The target is the copper chaperone PCu(A)C from the Alteromonas/Salinimonas group, possibly just one domain of it: MLRACSVIASVWLCSSLLTGAYASQPASAIEFERPYFAAGFDLATTAAGYARLHNLTNTHVHITHISVPEHIAKGASLHRSVSADNMVKMQKLADGLTLKPDAQLTFETGGYHVMLHNLTRPLEVGTKVPVTFHFRAQRSQQVNFSVHQLDNGGHQHHHE

The starting design is a 64-residue minibinder: QERVFLPFLGNPEDIQRLLEEDEREGLFSRRTRRRLRRARRASQRAIDAGEDDSFYAAVEVERR

Structure prediction before any mutation:
């Protein structure tokens, strides 16, 4: 007579285990490896920046644009190089840049790069430039790019 | 001769300043100067035609 027990406890175990496997998102969606700007010539008002990017997420990550503090440069943009008319054309990525899940993309000479426009003064070797990467669907990321001397390459072998 | 891709040299005003410095310092070969002038003109024509941020790389320097 008193043994009609335990009706509610069994129902809860069956339905609660199906979707608990949300992968933890990294604190930063993109990992930037060795981000740097090459210091230009004394009168240059532009600079190029490089890094290796890795989308740490399992989703597409879309960079819409980049920015820097106005006291460093009036503008910053992503560019890529294409061959055109026996020259190399540096095209602004007006629609931004998408990285597939887990994709790696190297910014390098002759490829993708960060461009600073209208520098307030020449970049100094040993300083850092905070570049903010803006995304379509995630919080922006501020990344400190180190300023390196542009190597003329005459006497030294470069490794990646 | 060494070629270096110099993507920061797409702005026609920067190219002009660099050409002026080259006149004083002798920085580049004749071929490099010709490429710089061509790139400056191409970039200026693109700007005049209303293309957004159209830059032409001025110099590619080959490693020896």
């Amino acid at each position: 007579m008193l043994r009609a027990c335990s009706v509610i406890a069994s129902v809860w175990l069956c339905s609660s285990l199906l979707t608990g496997a949300y992968a933890s998102q990294p604190a930063s969606a993109i990992e930037f490896e060795r981000p740097y700007f090459a210091a230009g010539f004394d009168l240059a008002t532009t600079a190029a920046g490089y890094a290796r990017l890795h989308n740490l997420t399992n989703t597409h990550v879309h960079i819409t644009h980049i920015s820097v503090p106005e006291h460093i440069a009036k503008g910053a943009s992503l560019h890529r190089s294409v061959s055109a008319d026996n020259m190399v054309k540096m095209q602004k990525l007006a629609d931004g840049l998408t990285l597939k899940p887990d994709a790696q993309l190297t910014f390098e000479t002759g490829g993708y790069h960060v461009m600073l426009h209208n520098l307030t003064r020449p970049l100094e070797v040993g300083t850092k430039v905070p570049v903010t990467f803006h995304f379509r669907a995630q919080r922006s990321q501020q990344v400190n790019f180190s300023v390196h001397q542009l190597d003329n390459g005459g006497h030294q072998h470069h490794h990646e | 001769q060494e070629r270096v891709f110099l993507p920061f040299l797409g702005n026609p005003e920067d190219i002009q300043r660099l050409l002026e410095e080259d006149e004083r310092e002798g920085l580049f070969s004749r071929r490099t100067r010709r490429r710089l002038r061509r790139a400056r003109r191409a970039s200026q024509r693109a700007i005049d035609a209303g293309e957004d941020d159209s830059f032409y790389a001025a110099v590619e320097v080959e490693r020896r």

The site includes the target's strand from Met87 to Lys92, strand residues such as Thr46, Tyr50, His79, Met115 and His117, and loop residues such as Phe41, Thr45, Asn86 and Thr109. All structures and binding outcomes here are computed predictions, not measurements. Each step alters the parent sequence, meaning the best design so far.

The first step is Phe55Tyr/Ala57Lys/Ala58Pro, in the binder's second strand. The old residues have no defined contacts, since the starting design cannot be placed reliably. The variant is the stronger predicted binder and becomes the parent sequence. Tyr55 and Lys57 form backbone hydrogen bonds with target Met90 and Val88, pairing the two strands. Their side chains probably support the pairing, Tyr55 against target Met115 and Lys57 against Val88 and Met90.

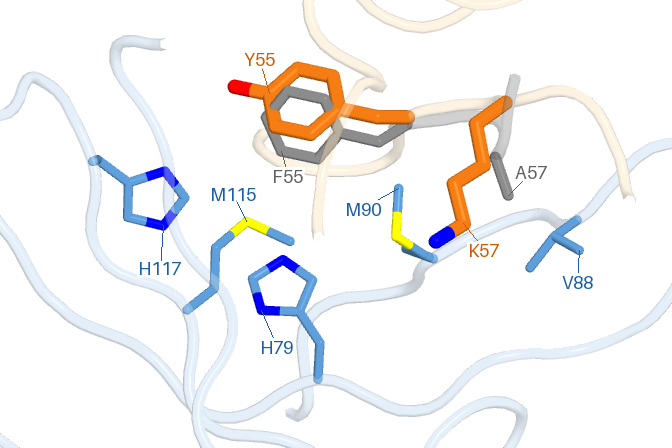
Phe55Tyr/Ala57Lys near target Val88, Met90 and Met115, with old side chains gray, new ones orange and target residues blue. These views use one predicted model apiece and draw its polar contacts as dashes; the description keeps to bonds found in a majority of the models.

In Leu9Tyr/Leu18Met/Tyr56Phe, loop residue Leu9 starts against target Phe41, helical Leu18 has no steady contact, and Tyr56 lies on target Met87 and Lys89. The change likely disfavors complex formation strongly and is dropped. No reliable pose remains to show whether the lost hydroxyl or either leucine replacement matters.

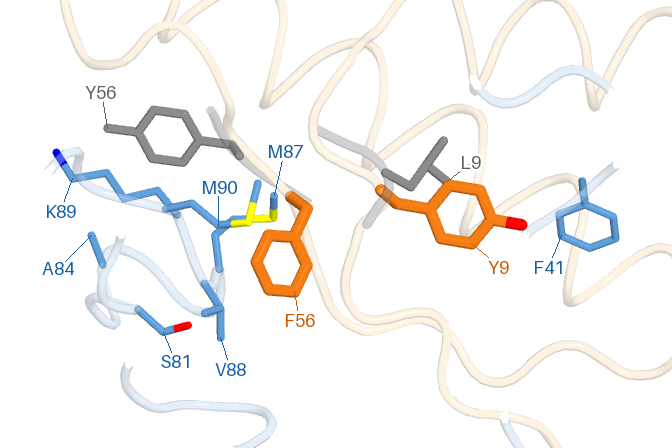
Tyr56Phe/Leu9Tyr near target Phe41, Met87 and Lys89.

Next comes Asp14Glu/Ser54Gln/Tyr56Trp. Asp14, in the first helix, hydrogen-bonds to the backbone and side chains of target Thr45 and Thr46; Ser54 grazes the target strand, and Tyr56 rests on it. The binder is predicted to hold the target far less firmly, so the parent sequence stays. The placement is uncertain, and tryptophan's bulk is only one possible cause.

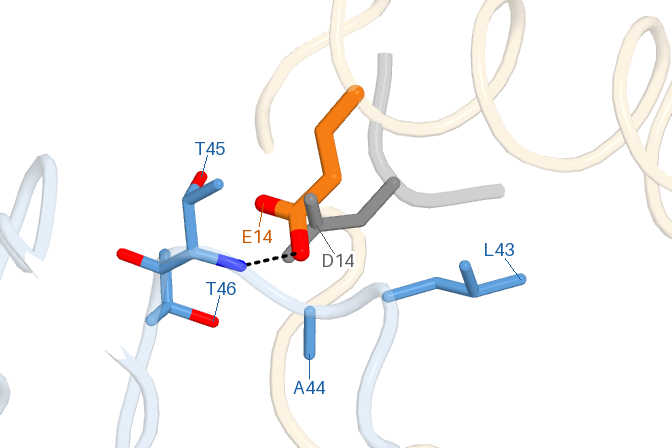
Asp14Glu beside target Ala44, Thr45 and Thr46.

Asp14Glu/Val59Ala pairs the same aspartate substitution with shortening of a loop valine that touches target Met87. This seems not to matter for predicted binding and is not adopted. Glu14 keeps a hydrogen bond to target Thr46 and reaches Phe41, while Ala59 brushes Val88. Glutamate appears tolerable, shifting suspicion for the previous result toward positions 54 and 56.

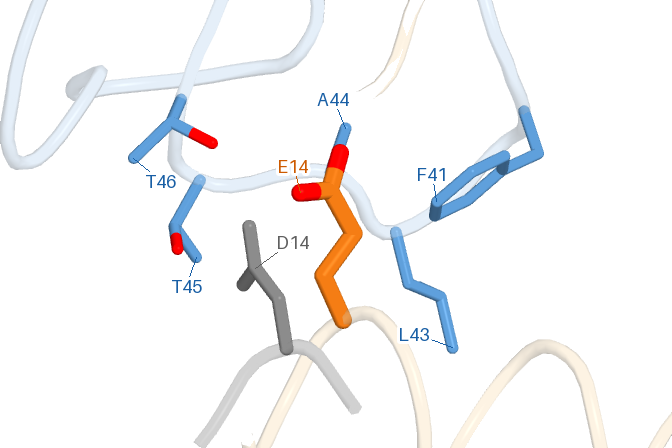
Asp14Glu with target Phe41, Thr45 and Thr46.

In Glu2Arg/Phe5Tyr/Phe8Gly, Glu2 barely reaches target Asn152, Phe5 lies on Thr109, and Phe8 covers Thr46, Ala47, Met90 and Met115. Predicted binding goes up, and all three carry forward. Tyr5 hydrogen-bonds to target Tyr50, the Gly8 backbone to Thr46, and binder Arg38 to the target's Asp85 backbone. Glycine may let the loop approach more closely, though its share is not isolated.

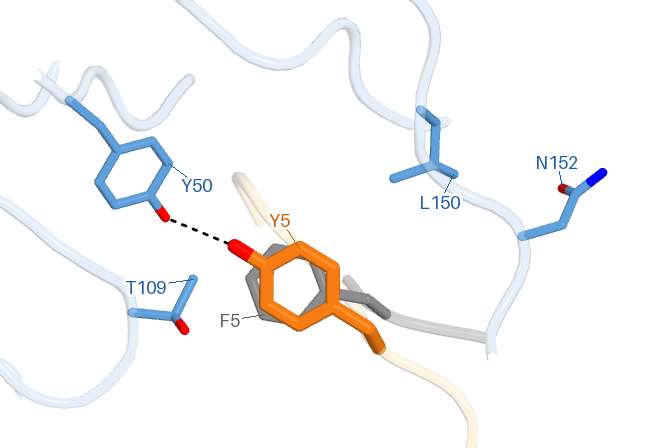
Phe5Tyr near target Tyr50, Thr109 and Leu150.

Asp52Ser/Asp53Asn/Tyr56Glu alters two loop aspartates and the tyrosine on target Met87 and Lys89. Asp52 skims target Lys92; Asp53 touches Lys92 and His117 and bonds through its backbone to His79. This variant is by far the weaker predicted binder and is discarded. It has no dependable pose, perhaps through losing the ring or the acidic pair beside target Lys92.

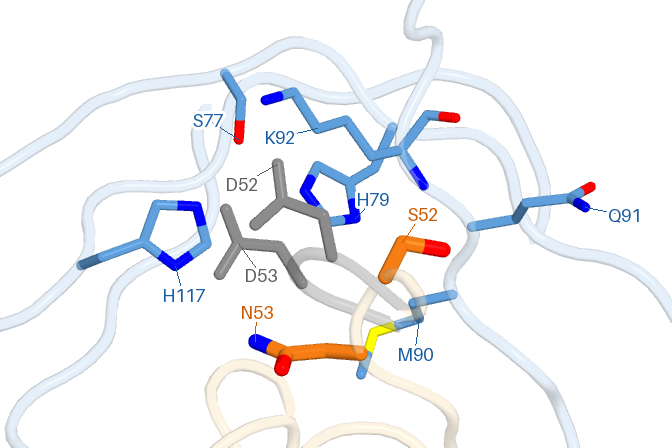
Asp53Asn/Asp52Ser laid onto the parent's pose, near target His79, Lys92 and His117.

In Ile47Arg/Ser54Thr/Val59Ala, helical Ile47 has no steady contact, Ser54 only skirts the target strand, and Val59 meets target Asn86 and Met87. The combination likely favors complex formation and is kept. Thr54 settles against target Lys89, and Ala59 adds a backbone hydrogen bond with Asn86. The longer strand pairing may outweigh a lost salt bridge between binder Glu51 and target Lys89, although Val59Ala brought no gain alongside Asp14Glu.

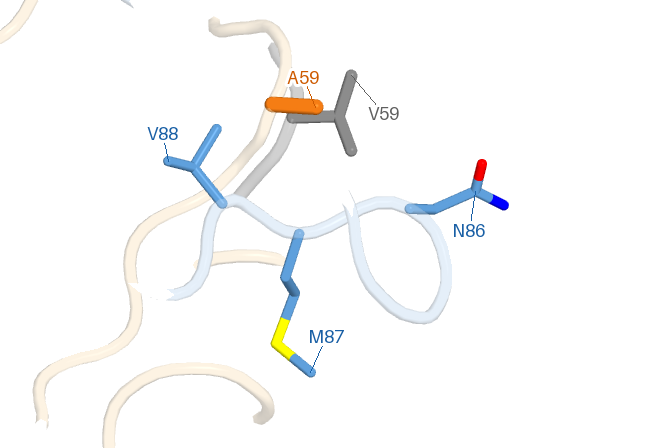
Val59Ala beside target Asn86, Met87 and Val88.

Tyr55Arg/Arg63Ala replaces a tyrosine that both packs against and hydrogen-bonds to target His117, plus an arginine without steady contacts. The modelled hold is much less firm, and the variant is set aside. Arg55 preserves the backbone bond to target Met90 but neither His117 contact, and binder Asp53 loses its bond to His79. Strand pairing alone seems insufficient here.

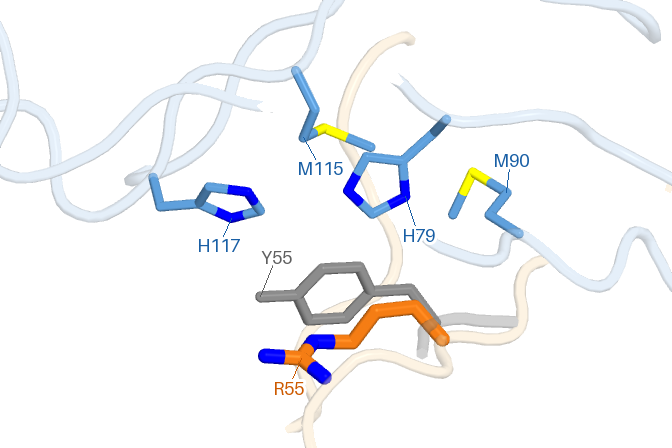
Tyr55Arg near target His79, Met90, Met115 and His117.

In Leu6Arg/Tyr56Gln/Ala59Arg, Leu6 has no consistent partner, Tyr56 covers target Met87 and Lys89, and Ala59 pairs with Asn86. The set seems to hurt predicted binding badly and is not retained. No pose is trustworthy; either the missing ring or the long, charged arginines could be responsible.

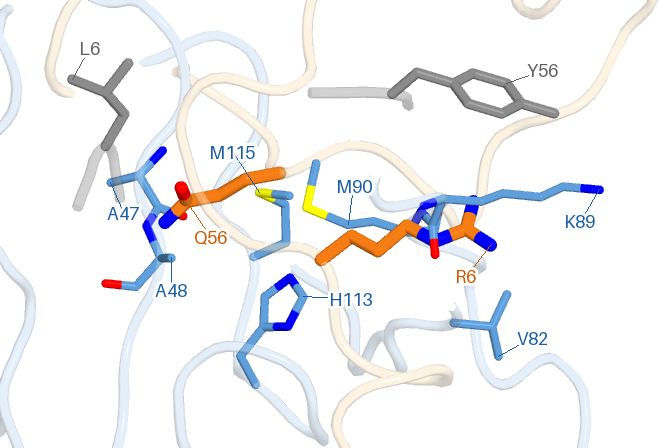
Leu6Arg/Tyr56Gln laid onto the parent's pose, near target Ala48, Lys89 and Met115.

Thr54Met/Tyr56Gln changes two residues that rest on target Lys89. Predicted binding goes down sharply, leaving the parent sequence in place. The pose is again lost, as in every variant replacing Tyr56. That suggests the tyrosine matters, though it is never changed alone.

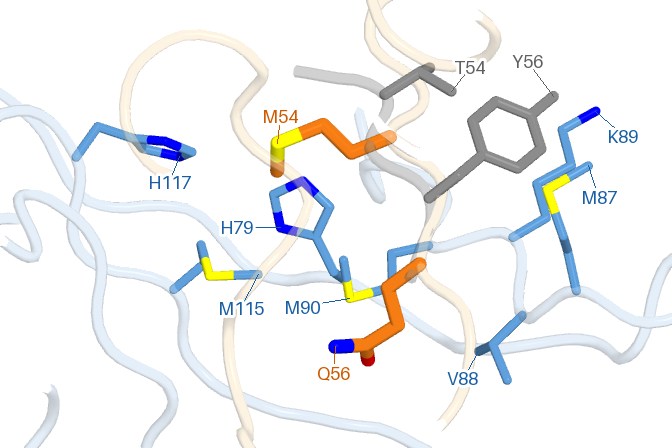
Thr54Met/Tyr56Gln along target Met87 to Met90.

Thr54Phe/Lys57Ser replaces the threonine on target Lys89 and the lysine lying across Val88 and Met90. The variant is the weaker predicted binder and is dropped. Phe54 touches target Lys89 and Gln91, but Ser57 keeps only the backbone bond to Val88. Serine is probably too short to cover the hydrophobic pair as lysine's carbon chain does.

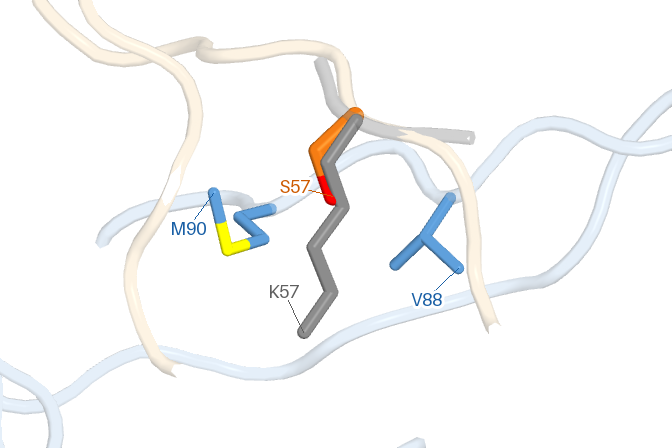
Lys57Ser opposite target Val88 and Met90.

Arg3Val/Ala39Lys/Pro58Leu involves three residues that only brush the target, at His155, Met87, and Asn86 and Val88 respectively. It likely disfavors complex formation greatly and is not kept. The binder cannot be placed reliably, which such light contacts do not explain.

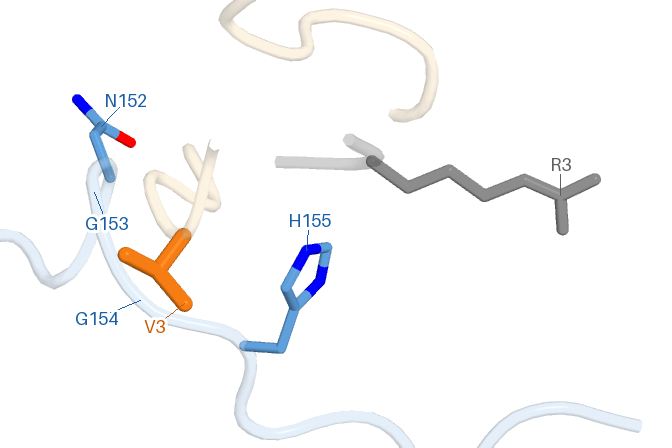
Arg3Val laid onto the parent's pose, near target Asn152 to His155.

In Arg2His/Leu18Val/Lys57Phe, Arg2 grazes target Gly154, Leu18 now touches Phe41, and Lys57 spans Val88 and Met90. The predicted hold is far less firm, so the parent sequence stands. Val18 and Phe57 keep those partners, but binder Pro7, Asn11 and Asp14 lose packing on target Ala38, Thr46 and Phe41. The loop and first helix may have shifted, with no single substitution clearly responsible.

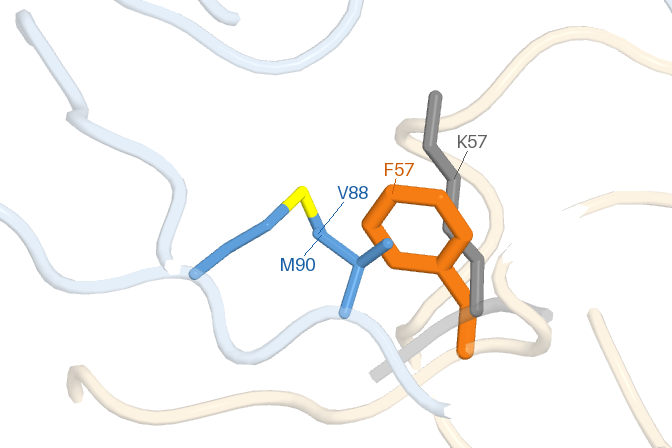
Lys57Phe opposite target Val88 and Met90.

Arg2Met/Tyr5Gln changes the lightly engaged arginine and the tyrosine bonded to target Tyr50 and resting on Thr109. It seems to help predicted binding and carries forward. Met2 packs against target Gly153, while Gln5 only skims Thr109 and Leu150. Binder Tyr55 and Ala59 gain packing on target Met115 and Asn86, so the benefit may lie in the overall fit.

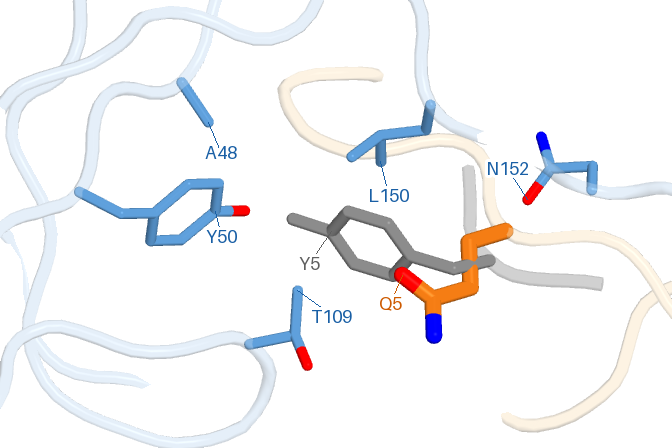
Tyr5Gln near target Tyr50, Thr109 and Leu150.

In Arg35Leu/Asp53Lys, Arg35 in the second helix has no steady contact, while Asp53 bonds to target His79, touches His117 and forms a salt bridge with Lys92. Predicted binding goes up, giving a new parent sequence. Lys53 keeps the backbone bond and packing, and binder Asp52 takes over the salt bridge. Binder Leu35 and Ala39 now meet target Met87 as Ala42, Tyr56 and Ala59 leave it. Leucine plausibly suits that nonpolar side chain better than arginine.

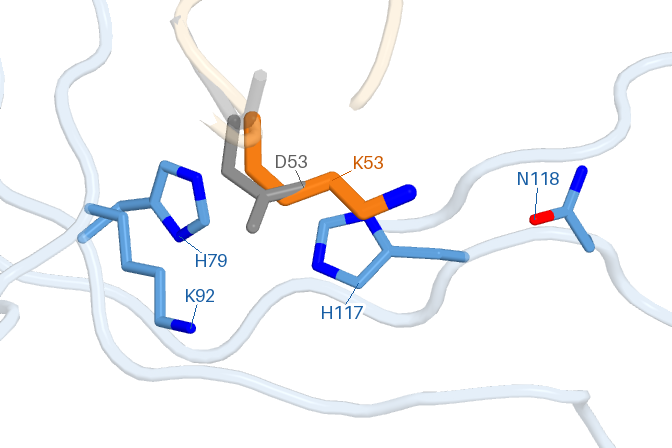
Asp53Lys near target His79, Lys92 and His117.

Gln1Asn/Leu6Tyr/Asp52Trp alters two residues without steady contacts and the aspartate paired with target Lys92. The variant is a much weaker predicted binder and is discarded. No reliable pose emerges; tryptophan cannot form the salt bridge, which may contribute.

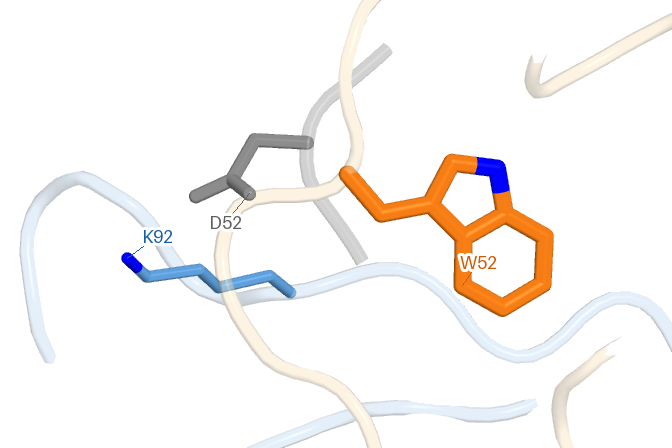
Asp52Trp laid onto the parent's pose, beside target Lys92.

In Met2Ser/Arg31His/Glu51Tyr, the old residues lightly touch target Asn152 and His158, Asn86, and Lys89 respectively. The change likely disfavors complex formation strongly and is not adopted. The pose becomes uncertain, for reasons these marginal contacts do not reveal.

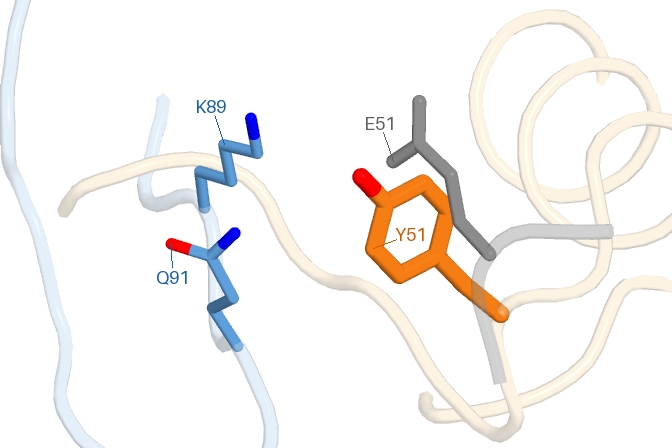
Glu51Tyr laid onto the parent's pose, near target Lys89 and Gln91.

The best design is the one produced by Arg35Leu/Asp53Lys, with a confidently modelled interface and far stronger predicted binding than the start: QMRVQLPGLGNPEDIQRLLEEDEREGLFSRRTRRLLRRARRASQRARDAGEDKTYYKPAEVERR

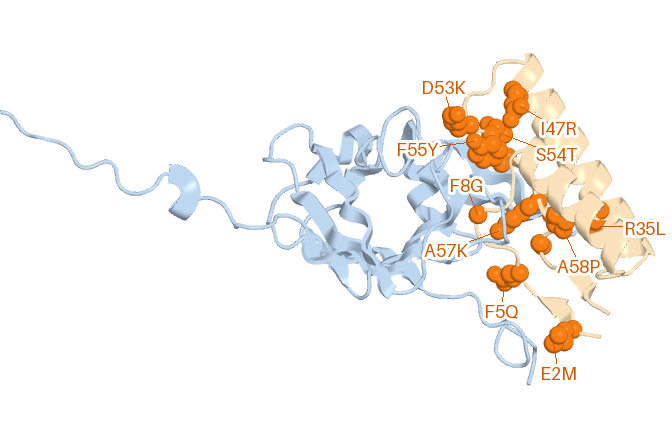
The final complex, target pale blue and binder pale orange, with side chains that differ from the start as orange spheres.

The predictions favor a binder that pairs its backbone with target Met90, Val88 and Asn86 through positions 55, 57 and 59. They favor tyrosine at 55 against target Met115 and His117, tyrosine at 56 and threonine at 54 against Lys89, lysine at 57 across Val88 and Met90, and a small residue at 59. Beside this strand, the preferred design offers leucine at 35 to target Met87 and an acid at 52 to Lys92, while position 53 accepts either charge.

At the second patch, the predictions favor glycine at 8 and an acid at 14 for hydrogen bonding around target Thr45 and Thr46. Binder Pro7 covers target Ala38, Tyr50 and Leu150, Leu18 meets Phe41, and Gln5 ends up bonded to Thr109. The changes to avoid, all inferred from combined substitutions, are replacing Tyr56, putting arginine at 55, serine or phenylalanine at 57, or tryptophan at 52. Even lightly touching residues cannot be assumed free to change.